# Designing a minibinder for UPF0254 protein MmarC5_0742

The target is UPF0254 protein MmarC5_0742 from *Methanococcus maripaludis*.

Target sequence: MISVATAECFTHGKIGIKIHKMACGYRELEKDPNYGIINGNVFVMASMFLPSKKGIESILNVKLPEPDYVFKYSKAYTQENDILVAKMVANALKNKLKCNIAISSTAGVGKGAVCILTDNNEYVFTSDVYGDLIKGENILKRQTNGLNKSFDTFVEILKKEYGLK

Starting binder sequence: MSEELEKEVMELMEELREKFGAQVDDIRNEKGEISGISVRSKTMVWYIAKDKDGKFEILNPIPFEKKYRKELEEALEIGEKIVEKLNQ

A model of the two together, with the target as the first chain:
């Protein structure tokens, strides 16, 4: 069984929760075309919402770069630093939990970044929605897009890398 | 930073790829300037990023097993040269 963990900022833990619901066979999801790929093949070790630098560093034993922006207690970065931080967080998560697949997400100003790290590959991508956490622009649209794109990408990785149907 | 200095950094990154089989990615801001570097192989992962003062430093050097620590230390020698050039 393939172990999965997530450390999410802008997607609020929702990637891991969606995977978990299908992995556990929630009845209302039986008609989802991805149900059979996930159910019985995957389990979620942890799904974490980690919005702060301090929380990420303490839990994952990782040092993050200084944020480009401050939003209350939350870290926020530019597009390029979101990419770097997503890589750092996914790698730290996988190292700490020894899961097969680690997923990270973070978004400050830009499209954000998601990293899906498997035993063999590192996949890094953005949402399709430009948002700005500081100005409060497109936050929910970016979150929804990022969640959907991450889940779809996760399913494609299961098919391609793990041979699941 | 000057074109010659950037070329030297890119050559050191290529050295990491060749000697360690590493995936080495430069991350650039909107002006096209290097803002960070990630290094990942079968044996290690580490990064170069800016601290609060804007100075580049090596972050989170992890050998995936204890037996890879010496290989990591060799790679980090090249990493320190990159940091030195980025901070000029």
């Amino acid at each position: 069984m393939i172990s999965v963990a997530t450390a999410e900022c802008f997607t609020h833990g929702k990637i891991g929760i969606k995977i978990h619901k299908m992995a556990c066979g929630y009845r209302e999801l039986e008609k989802d075309p991805n149900y059979g790929i996930i159910n019985g093949n995957v389990f979620v070790m942890a799904s974490m919402f980690l919005p702060s630098k301090k929380g990420i560093e303490s839990i994952l034993n990782v040092k993050l770069p200084e944020p480009d922006y401050v939003f209350k207690y939350s870290k926020a970065y530019t597009q390029e630093n979101d990419i770097l931080v997503a890589k750092m967080v996914a790698n730290a998560l996988k190292n700490k939990l020894k899961c097969n697949i680690a997923i990270s997400s973070t978004a400050g100003v830009g499209k954000g970044a998601v990293c899906i790290l498997t035993d063999n590959n590192e996949y890094v991508f953005t949402s399709d929605v430009y948002g700005d956490l500081i100005k409060g622009e497109n936050i929910l649209k970016r979150q929804t897009n990022g969640l959907n794109k991450s889940f779809d990408t996760f399913v494609e990785i299961l098919k391609k890398e793990y041979g699941l149907k | 930073m000057s074109e010659e200095l950037e070329k030297e950094v890119m050559e050191l990154m290529e050295e990491l790829r060749e000697k360690f089989g590493a995936q080495v990615d430069d991350i650039r801001n909107e002006k096209g300037e290097i803002s960070g570097i990630s290094v990942r192989s079968k044996t290690m992962v580490w990064y170069i990023a800016k601290d609060k003062d804007g100075k580049f430093e090596i972050l989170n050097p992890i050998p995936f097993e204890k037996k890879y620590r010496k290989e990591l230390e060799e790679a980090l020698e090249i990493g320190e040269k990159i940091v030195e050039k980025l901070n000029q």

All structures and binding effects described here are predicted by computation, not measured in a laboratory.

## The binder's strands and neighbouring loops

Is the p.Ile27Lys/p.Tyr47Ser/p.Glu57Gln mutant predicted to bind the target less well than the starting binder?

Yes, far less well, so the starting binder remains the current lead. There, Ile27 rests against target Glu80 and Leu84, and Glu57 forms a salt bridge with target Lys63. Binder Tyr47 lies on target Lys87 and Met88 and hydrogen-bonds to Asn91 and the Lys87 backbone. The mutant cannot be placed reliably on the target. Losing hydrophobic and aromatic packing is a plausible cause, but no single change can be blamed.

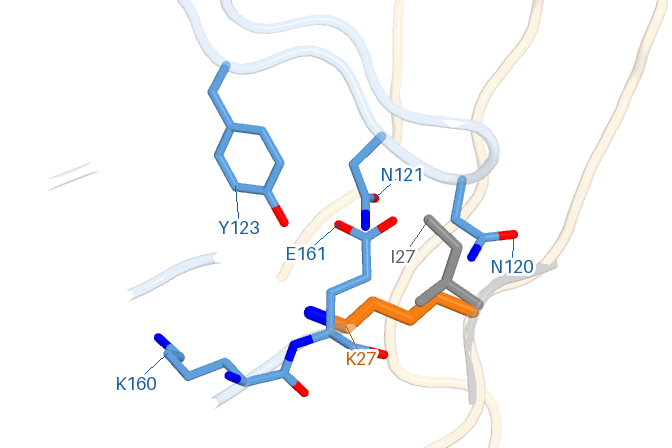
The p.Ile27Lys site, with the old binder overlaid on the new pose, shows the old side chain in gray, the new in orange, and target residues including Asn120, Asn121 and Tyr123 in blue. These views use one predicted model apiece and draw its polar contacts as dashes; some don't hold up in repeat predictions, and the text doesn't count them.

Is p.Gly36Phe/p.Leu59Gln neutral as far as predicted binding goes?

No, it is detrimental, and both changes are dropped. Binder Gly36 only grazes target Leu84, whereas phenylalanine presses on Ile83, Leu84 and Lys87. At binder position 59, glutamine gives up leucine's contact with target Lys63. The binder gains some contacts elsewhere, but its Ile27 and Asn29 leave target Glu80, and its Arg40 loses a hydrogen bond to target Asn91. The new ring may shift the fit, though its effect is not isolated.

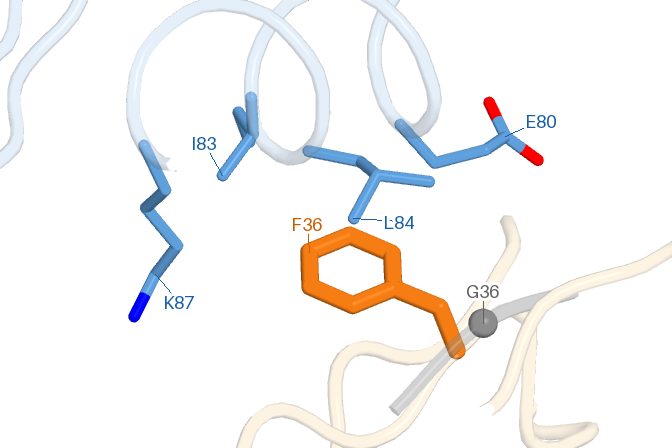
The p.Gly36Phe change is shown with target Glu80, Ile83, Leu84 and Lys87.

Is p.Glu57Asp a gain-of-affinity substitution?

No, predicted affinity falls sharply, and Glu57 stays. Aspartate keeps the negative charge that pairs with target Lys63 but is one methylene shorter, and no dependable binding arrangement emerges. The known contacts do not explain so large a loss from so conservative a change.

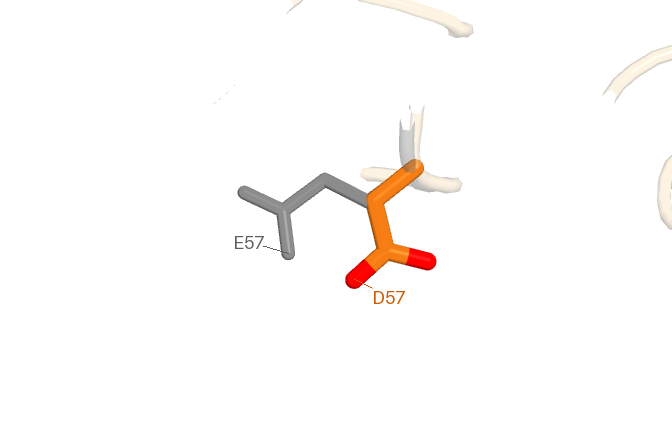
The p.Glu57Asp site is shown with the old binder overlaid on the new pose and no target residue near enough to draw.

Would the p.Asn60Asp mutant be a stronger or a weaker candidate for binding the target?

Weaker, the prediction suggests, so it is set aside. In a binder loop, Asn60 sits against target Val62 and Lys63 and hydrogen-bonds to the Lys63 backbone. Aspartate barely reaches that lysine. Despite new contacts elsewhere, binder Glu57 loses its salt bridge and binder Tyr47 its hold on target Lys87. The asparagine amide probably matters because it can donate a hydrogen bond, which a carboxylate cannot.

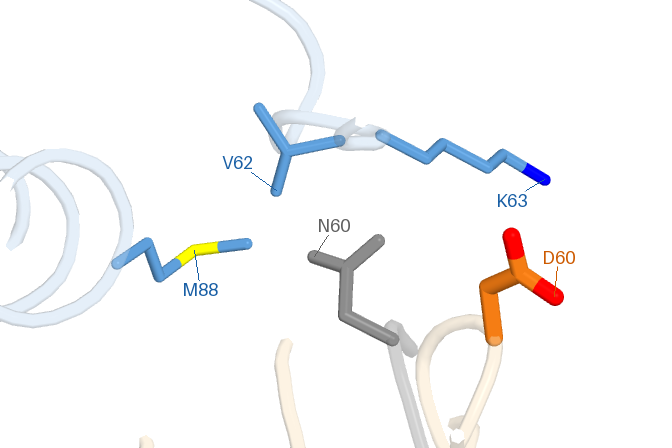
The p.Asn60Asp change is shown with target Val62, Lys63 and Met88.

Is p.Asn29Asp worth making in the binder?

Not for binding: little difference is expected, and the current lead stands. Either residue in this loop lies against target Glu80, and added packing on target Ile83 and Asn95 brings no clear benefit. The position seems to tolerate a negative charge even beside a glutamate.

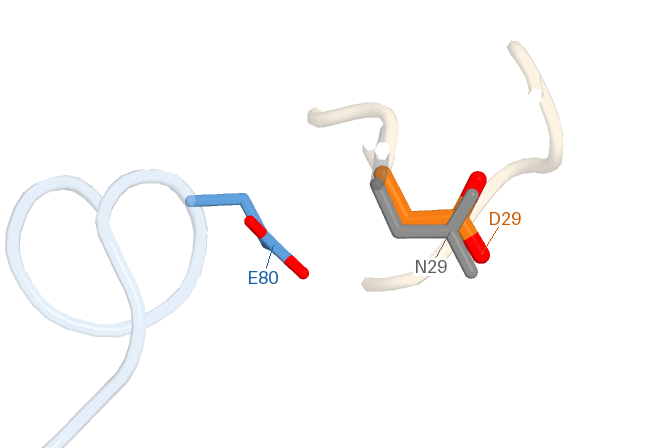
The p.Asn29Asp change is shown with target Glu80.

## Facing the target's Leu84 and Met88

Is the p.Gly36Val mutant predicted to bind less well than the current lead?

Yes, less well, and glycine is retained. Valine on the binder's second strand makes fuller contact with target Leu84. However, binder Asn29 leaves target Glu80, and binder Glu57 and Leu59 both disengage from target Lys63. As with phenylalanine, local packing comes with losses elsewhere, suggesting that glycine leaves room for the target helix to settle.

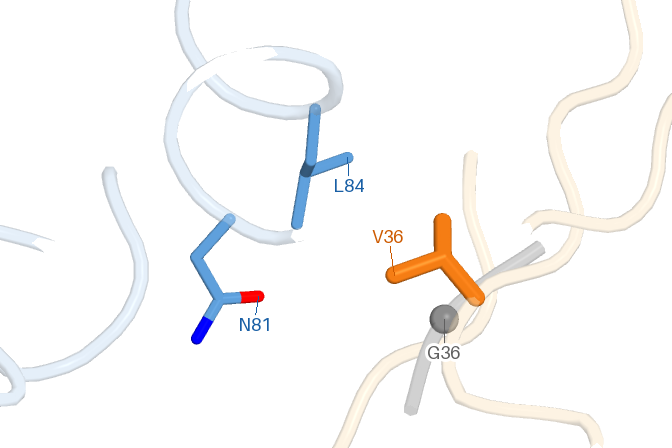
The p.Gly36Val change is shown with target Asn81 and Leu84.

Is p.Gly36Leu/p.Asn60Gln neutral for predicted binding?

No, it is strongly detrimental and is discarded. The modelled complex is too uncertain for its contacts to be read. Leucine may crowd target Leu84, and the longer glutamine may misplace the amide that bonds to the backbone of target Lys63, but the two effects cannot be separated.

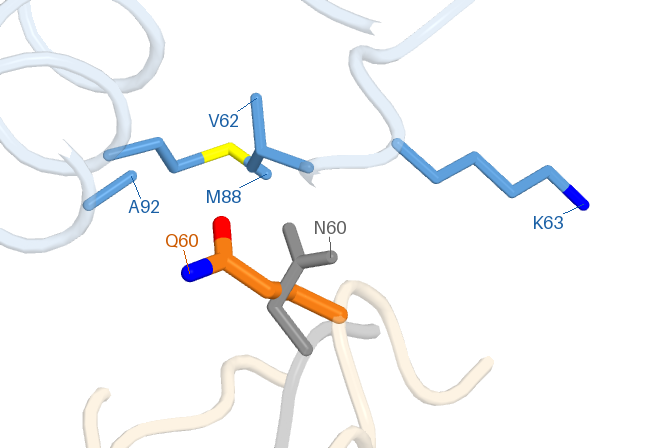
The p.Asn60Gln change is shown with target Val62, Lys63, Met88 and Ala92.

Does p.Asn29Asp/p.Leu59Tyr/p.Gln88Ser bring a gain of affinity?

Yes, predicted affinity improves, and this mutant becomes the current lead. On the binder's fourth strand, Leu59 contacts target Lys63, while tyrosine spreads across target Lys63, Leu64, Pro65 and Met88. A broad ring suits this largely nonpolar patch between loop and helix. Binder Asp29 still meets target Glu80 and makes little difference alone, and binder position 88 has no lasting target contact. Tyrosine is therefore the likeliest contributor, although it is not tested by itself.

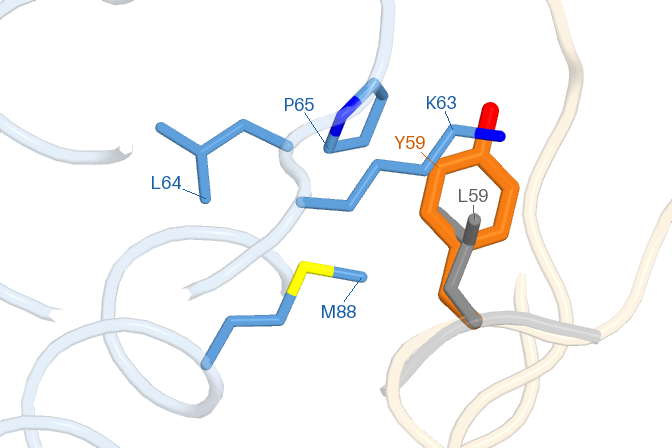
The p.Leu59Tyr change is shown with target Lys63, Leu64, Pro65 and Met88.

## Around the target's charged side chains

Would p.Ser35Ala/p.Pro61Ala/p.Glu77Lys make a stronger or a weaker candidate?

Slightly weaker by prediction, so it is not adopted. On the binder's second strand, Ala35 rests against target Glu80, which serine only brushes. Binder positions 61, in a loop, and 77, in the second helix, have no steady target contact before or after. Packing is gained on target Lys87 and Asn91 and lost on target Val62, leaving the small decline without a clear cause.

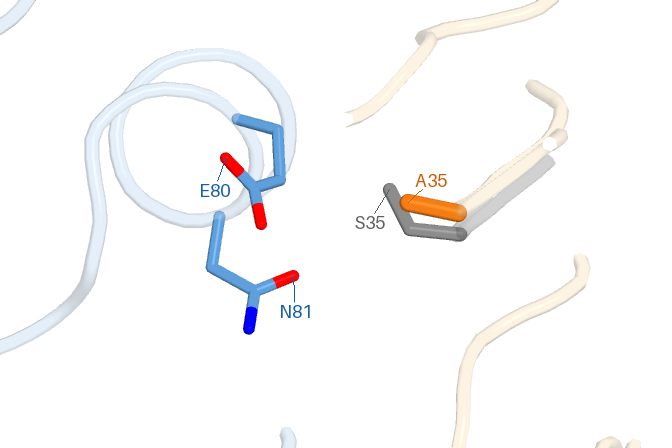
The p.Ser35Ala change is shown with target Glu80 and Asn81.

Is p.Arg40Ser/p.Asn60Asp worth making?

Probably not; binding is predicted to fall steeply, and neither change is kept. In the current lead, Arg40 on the second strand only skims target Asn91, Leu117 and Glu122, while binder Asn60 bonds to the backbone of target Lys63. The mutant finds no convincing position on the target. Aspartate at 60 is already unfavorable alone in the starting binder, and what serine adds to the loss is unknown.

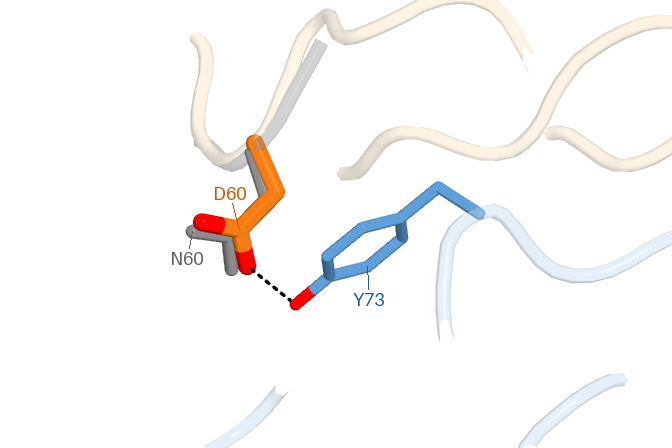
The p.Asn60Asp change is shown with target Tyr73, the old binder overlaid on the new pose.

Is the p.Asp25Glu/p.Glu33Lys/p.Val39Leu mutant expected to bind less well than the current lead?

No, about as well, though it does not replace it. On the binder's first strand, Glu25 preserves aspartate's salt bridge with target Lys87 and no longer sits close to the like charge of target Glu122. Binder positions 33 and 39 make no steady target contact. Packing is added on target Leu84, Asn91 and Leu117, while binder Asp29 leaves target Glu80. Either acidic side chain appears workable at 25.

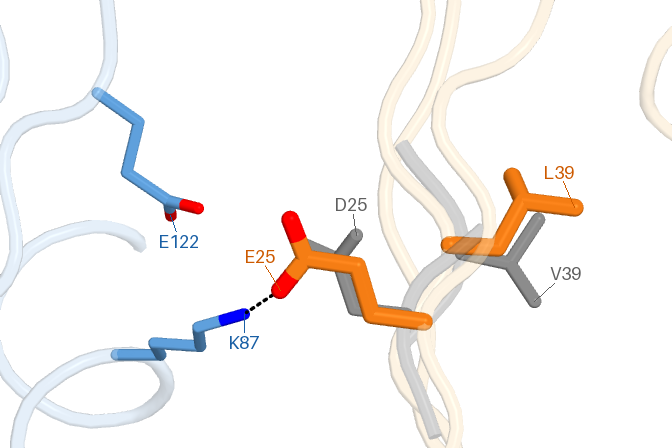
The p.Asp25Glu/p.Val39Leu changes are shown with target Lys87 and Glu122.

Is p.Asp25Trp a neutral change as far as binding goes?

No, it is predicted to be highly detrimental, and Asp25 stays. Tryptophan lies against target Lys87 and Val124 but cannot form the salt bridge. The surrounding contacts shift much as in the Glu25 mutant, except that binder Asn60 also loses its packing against target Lys63. The comparison suggests that this site needs a negative charge, has little room for bulk, or both.

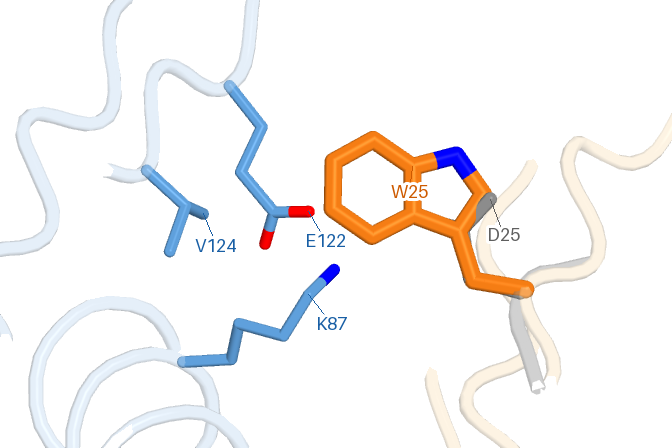
The p.Asp25Trp change is shown with target Lys87, Glu122 and Val124.

Does p.Gln23Lys/p.Glu57Lys/p.Ser88Gln bring a gain of affinity?

No, predicted affinity is essentially unchanged, and the current lead stands. Binder position 23 still only grazes target Glu122, and binder position 88 remains uninvolved. At 57, the salt bridge with target Lys63 gives way to two neighbouring positive charges. That bridge thus seems dispensable in this mutant, despite the large loss with aspartate earlier. Binder Tyr59 may now secure the region, but that is an inference.

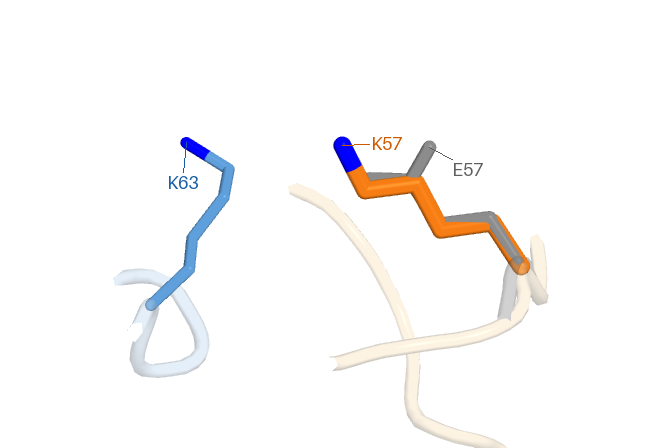
The p.Glu57Lys change is shown with target Lys63.

## Along the target helix from Asn95 to Glu80

Would the p.Ile62Arg mutant be a stronger or a weaker candidate?

Stronger, according to the prediction, and it becomes the current lead. Binder Ile62, which touches target Asn95 in the starting complex, has no steady contact by this stage. Arginine reaches from the loop to hydrogen-bond with target Asn91 and Asn95, and also lies against the latter. A long side chain with several hydrogen-bond donors suits these amides, apparently outweighing the loss of binder Tyr47's bond to target Asn91 and binder Asn60's contact with target Val62.

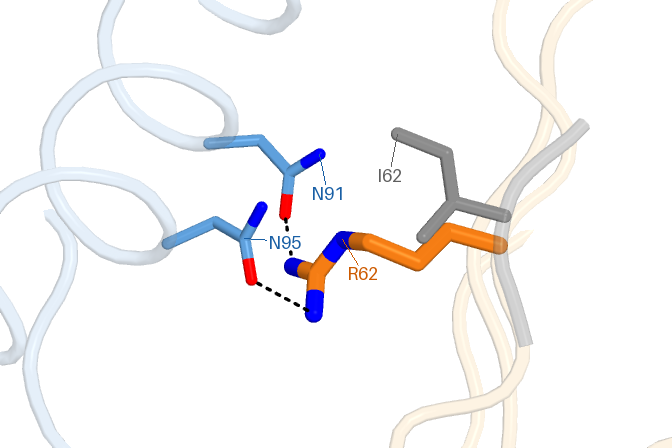
The p.Ile62Arg change is shown with target Asn91 and Asn95.

Is p.Ile27Lys/p.Asn60Glu worth making?

Probably not; a large fall in binding is predicted, and the pair is dropped. No trustworthy complex emerges. Lysine puts a charge where binder Ile27 meets the nonpolar target Leu84, and glutamate removes the amide of binder Asn60 beside the backbone of target Lys63. Either could be responsible, and any attraction between the new lysine and target Glu80 seems insufficient to compensate.

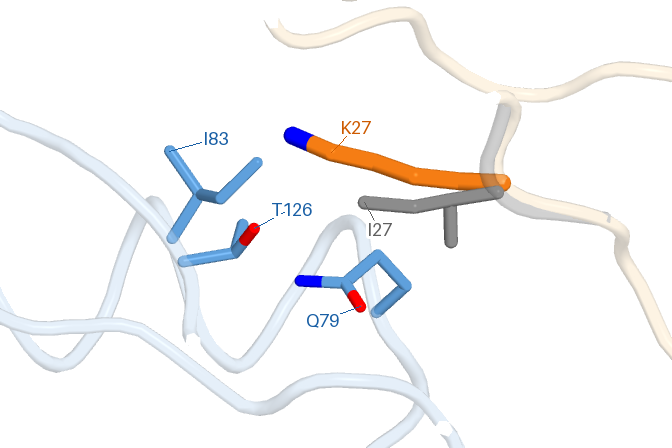
The p.Ile27Lys change is shown with target Gln79, Ile83 and Thr126, the old binder overlaid on the new pose.

Is the p.Glu18Lys/p.Ser35Ala/p.Pro61Ala mutant predicted to bind less well than the current lead?

No, slightly better, and all three changes are carried forward. Binder Ala35 again settles against target Glu80, while binder positions 18 and 61 have no steady target contact. Binder Ile27 extends its packing to target Ile83 and Lys87, although binder Asp29 now lies near the like charge of target Glu80. The same two alanines fare slightly worse alongside p.Glu77Lys in an earlier lead, so the small benefit seems to depend on context.

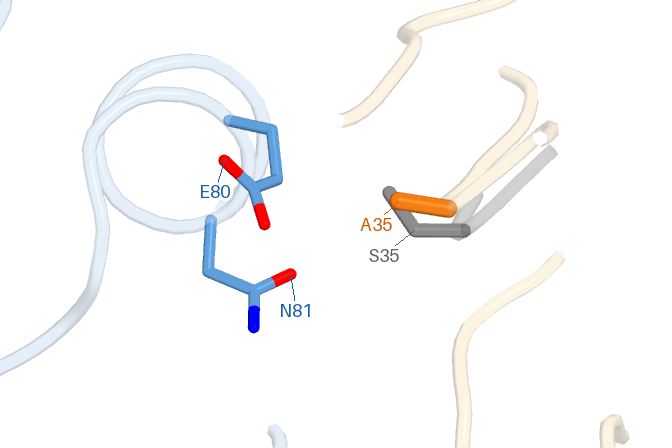
The p.Ser35Ala change appears beside target Glu80 and Asn81.

## The binder's sheet and its supporting fold

Is p.Arg17Lys/p.Trp46Phe neutral for binding?

No, it is predicted to be beneficial, and the mutant becomes the current lead. Neither binder position 17, in the first helix, nor 46, on the third strand, steadily touches the target before or after. The contacts do not explain the gain. An effect on the fold supporting binder Tyr47 is conceivable, but neither change can be credited alone.

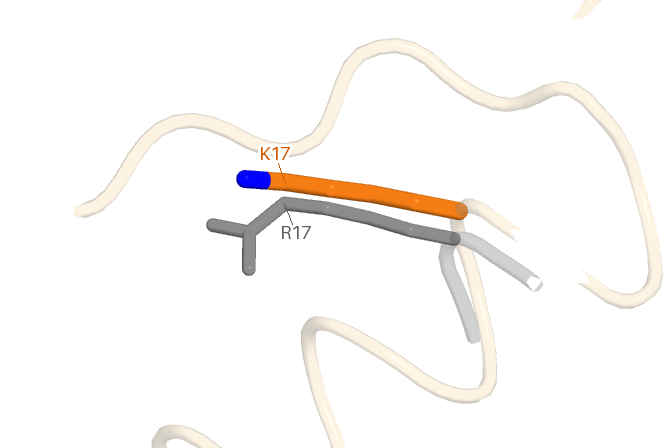
The p.Arg17Lys site is shown with no target residue near enough to draw.

Does p.Ser38Tyr/p.Ala49Tyr/p.Arg62His bring a gain of affinity?

No, it greatly reduces predicted affinity and is discarded. The mutant has no reliable placement on the target. In the current lead, Ser38 hydrogen-bonds to target Lys87, and Ala49 lightly touches target Pro65, Leu84 and Met88. Tyrosines in place of these small strand residues may overcrowd the interface, while histidine may lack arginine's reach to target Asn91 and Asn95.

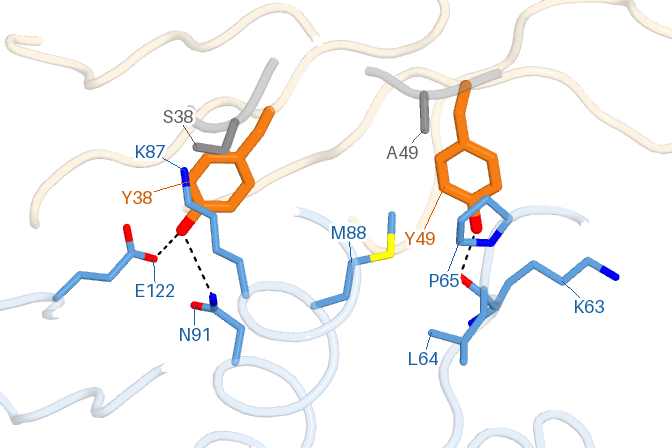
The p.Ser38Tyr/p.Ala49Tyr changes are shown with target residues including Lys63, Pro65, Lys87 and Met88.

Would p.Ile27Val/p.Asp29Asn/p.Asn60Ile make a stronger or a weaker candidate?

Much weaker, the prediction indicates, so the current lead stays. Binder Val27 keeps most of isoleucine's contacts but loses target Lys87, and binder Asn29 still meets target Glu80. Binder Ile60 has no steady contact, so the bond to the backbone of target Lys63 disappears. Binder Glu57 also loses its salt bridge, and new polar contacts with target Glu66, Asn91 and Glu122 do not make up the difference. This fits an important role for binder Asn60 without isolating it.

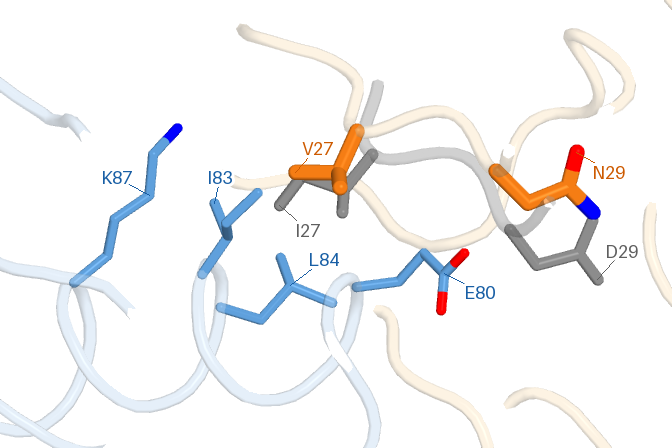
The p.Ile27Val/p.Asp29Asn changes are shown with target Glu80, Ile83, Leu84 and Lys87.

## The interface as a whole

The best design overall is predicted to bind far better than the starting binder, with a confidently modelled interface. It carries p.Arg17Lys/p.Glu18Lys/p.Asn29Asp/p.Ser35Ala/p.Trp46Phe/p.Leu59Tyr/p.Pro61Ala/p.Ile62Arg/p.Gln88Ser.

Final binder sequence: MSEELEKEVMELMEELKKKFGAQVDDIRDEKGEIAGISVRSKTMVFYIAKDKDGKFEIYNARPFEKKYRKELEEALEIGEKIVEKLNS

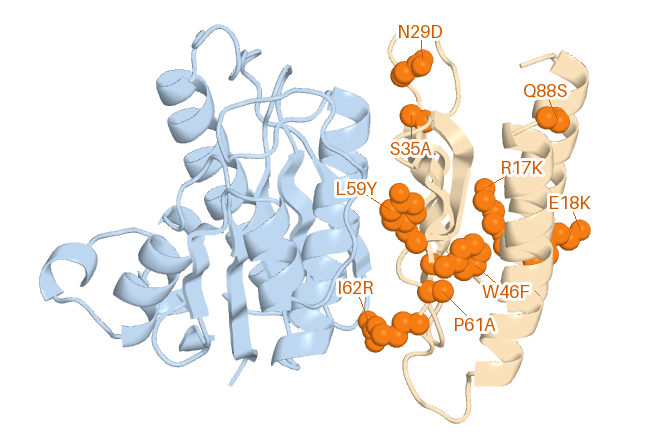
The whole final complex shows the target in pale blue and the binder in pale orange, with side chains that differ from the start as orange spheres.

Along the target helix, the predictions favor a hydrophobic residue such as binder Ile27 against target Ile83 and Leu84, and the ring of binder Tyr47 over target Lys87 and Met88. Target Lys87 is also met by an acid at binder position 25 and the small hydroxyl side chain of binder Ser38. Positions 27, 38 and 47 are changed only in combinations, so their individual importance is less certain. A long hydrogen-bond donor, binder Arg62, is favored opposite target Asn91 and Asn95.

At the target loop, the predictions favor an aromatic residue, binder Tyr59, spanning target Lys63, Leu64, Pro65 and nearby Met88. They also favor the short amide of binder Asn60 at the backbone of target Lys63: every mutant that replaces it fares worse.

The changes to avoid in the binder are replacing Asn60, adding a bulky or branched side chain at Gly36, and placing tryptophan at 25 or aspartate at 57. Lysine at 27 and large rings at 38 and 49 are also suspect. Across these predictions, extra local packing is no guarantee of better binding when it disturbs the contacts around it.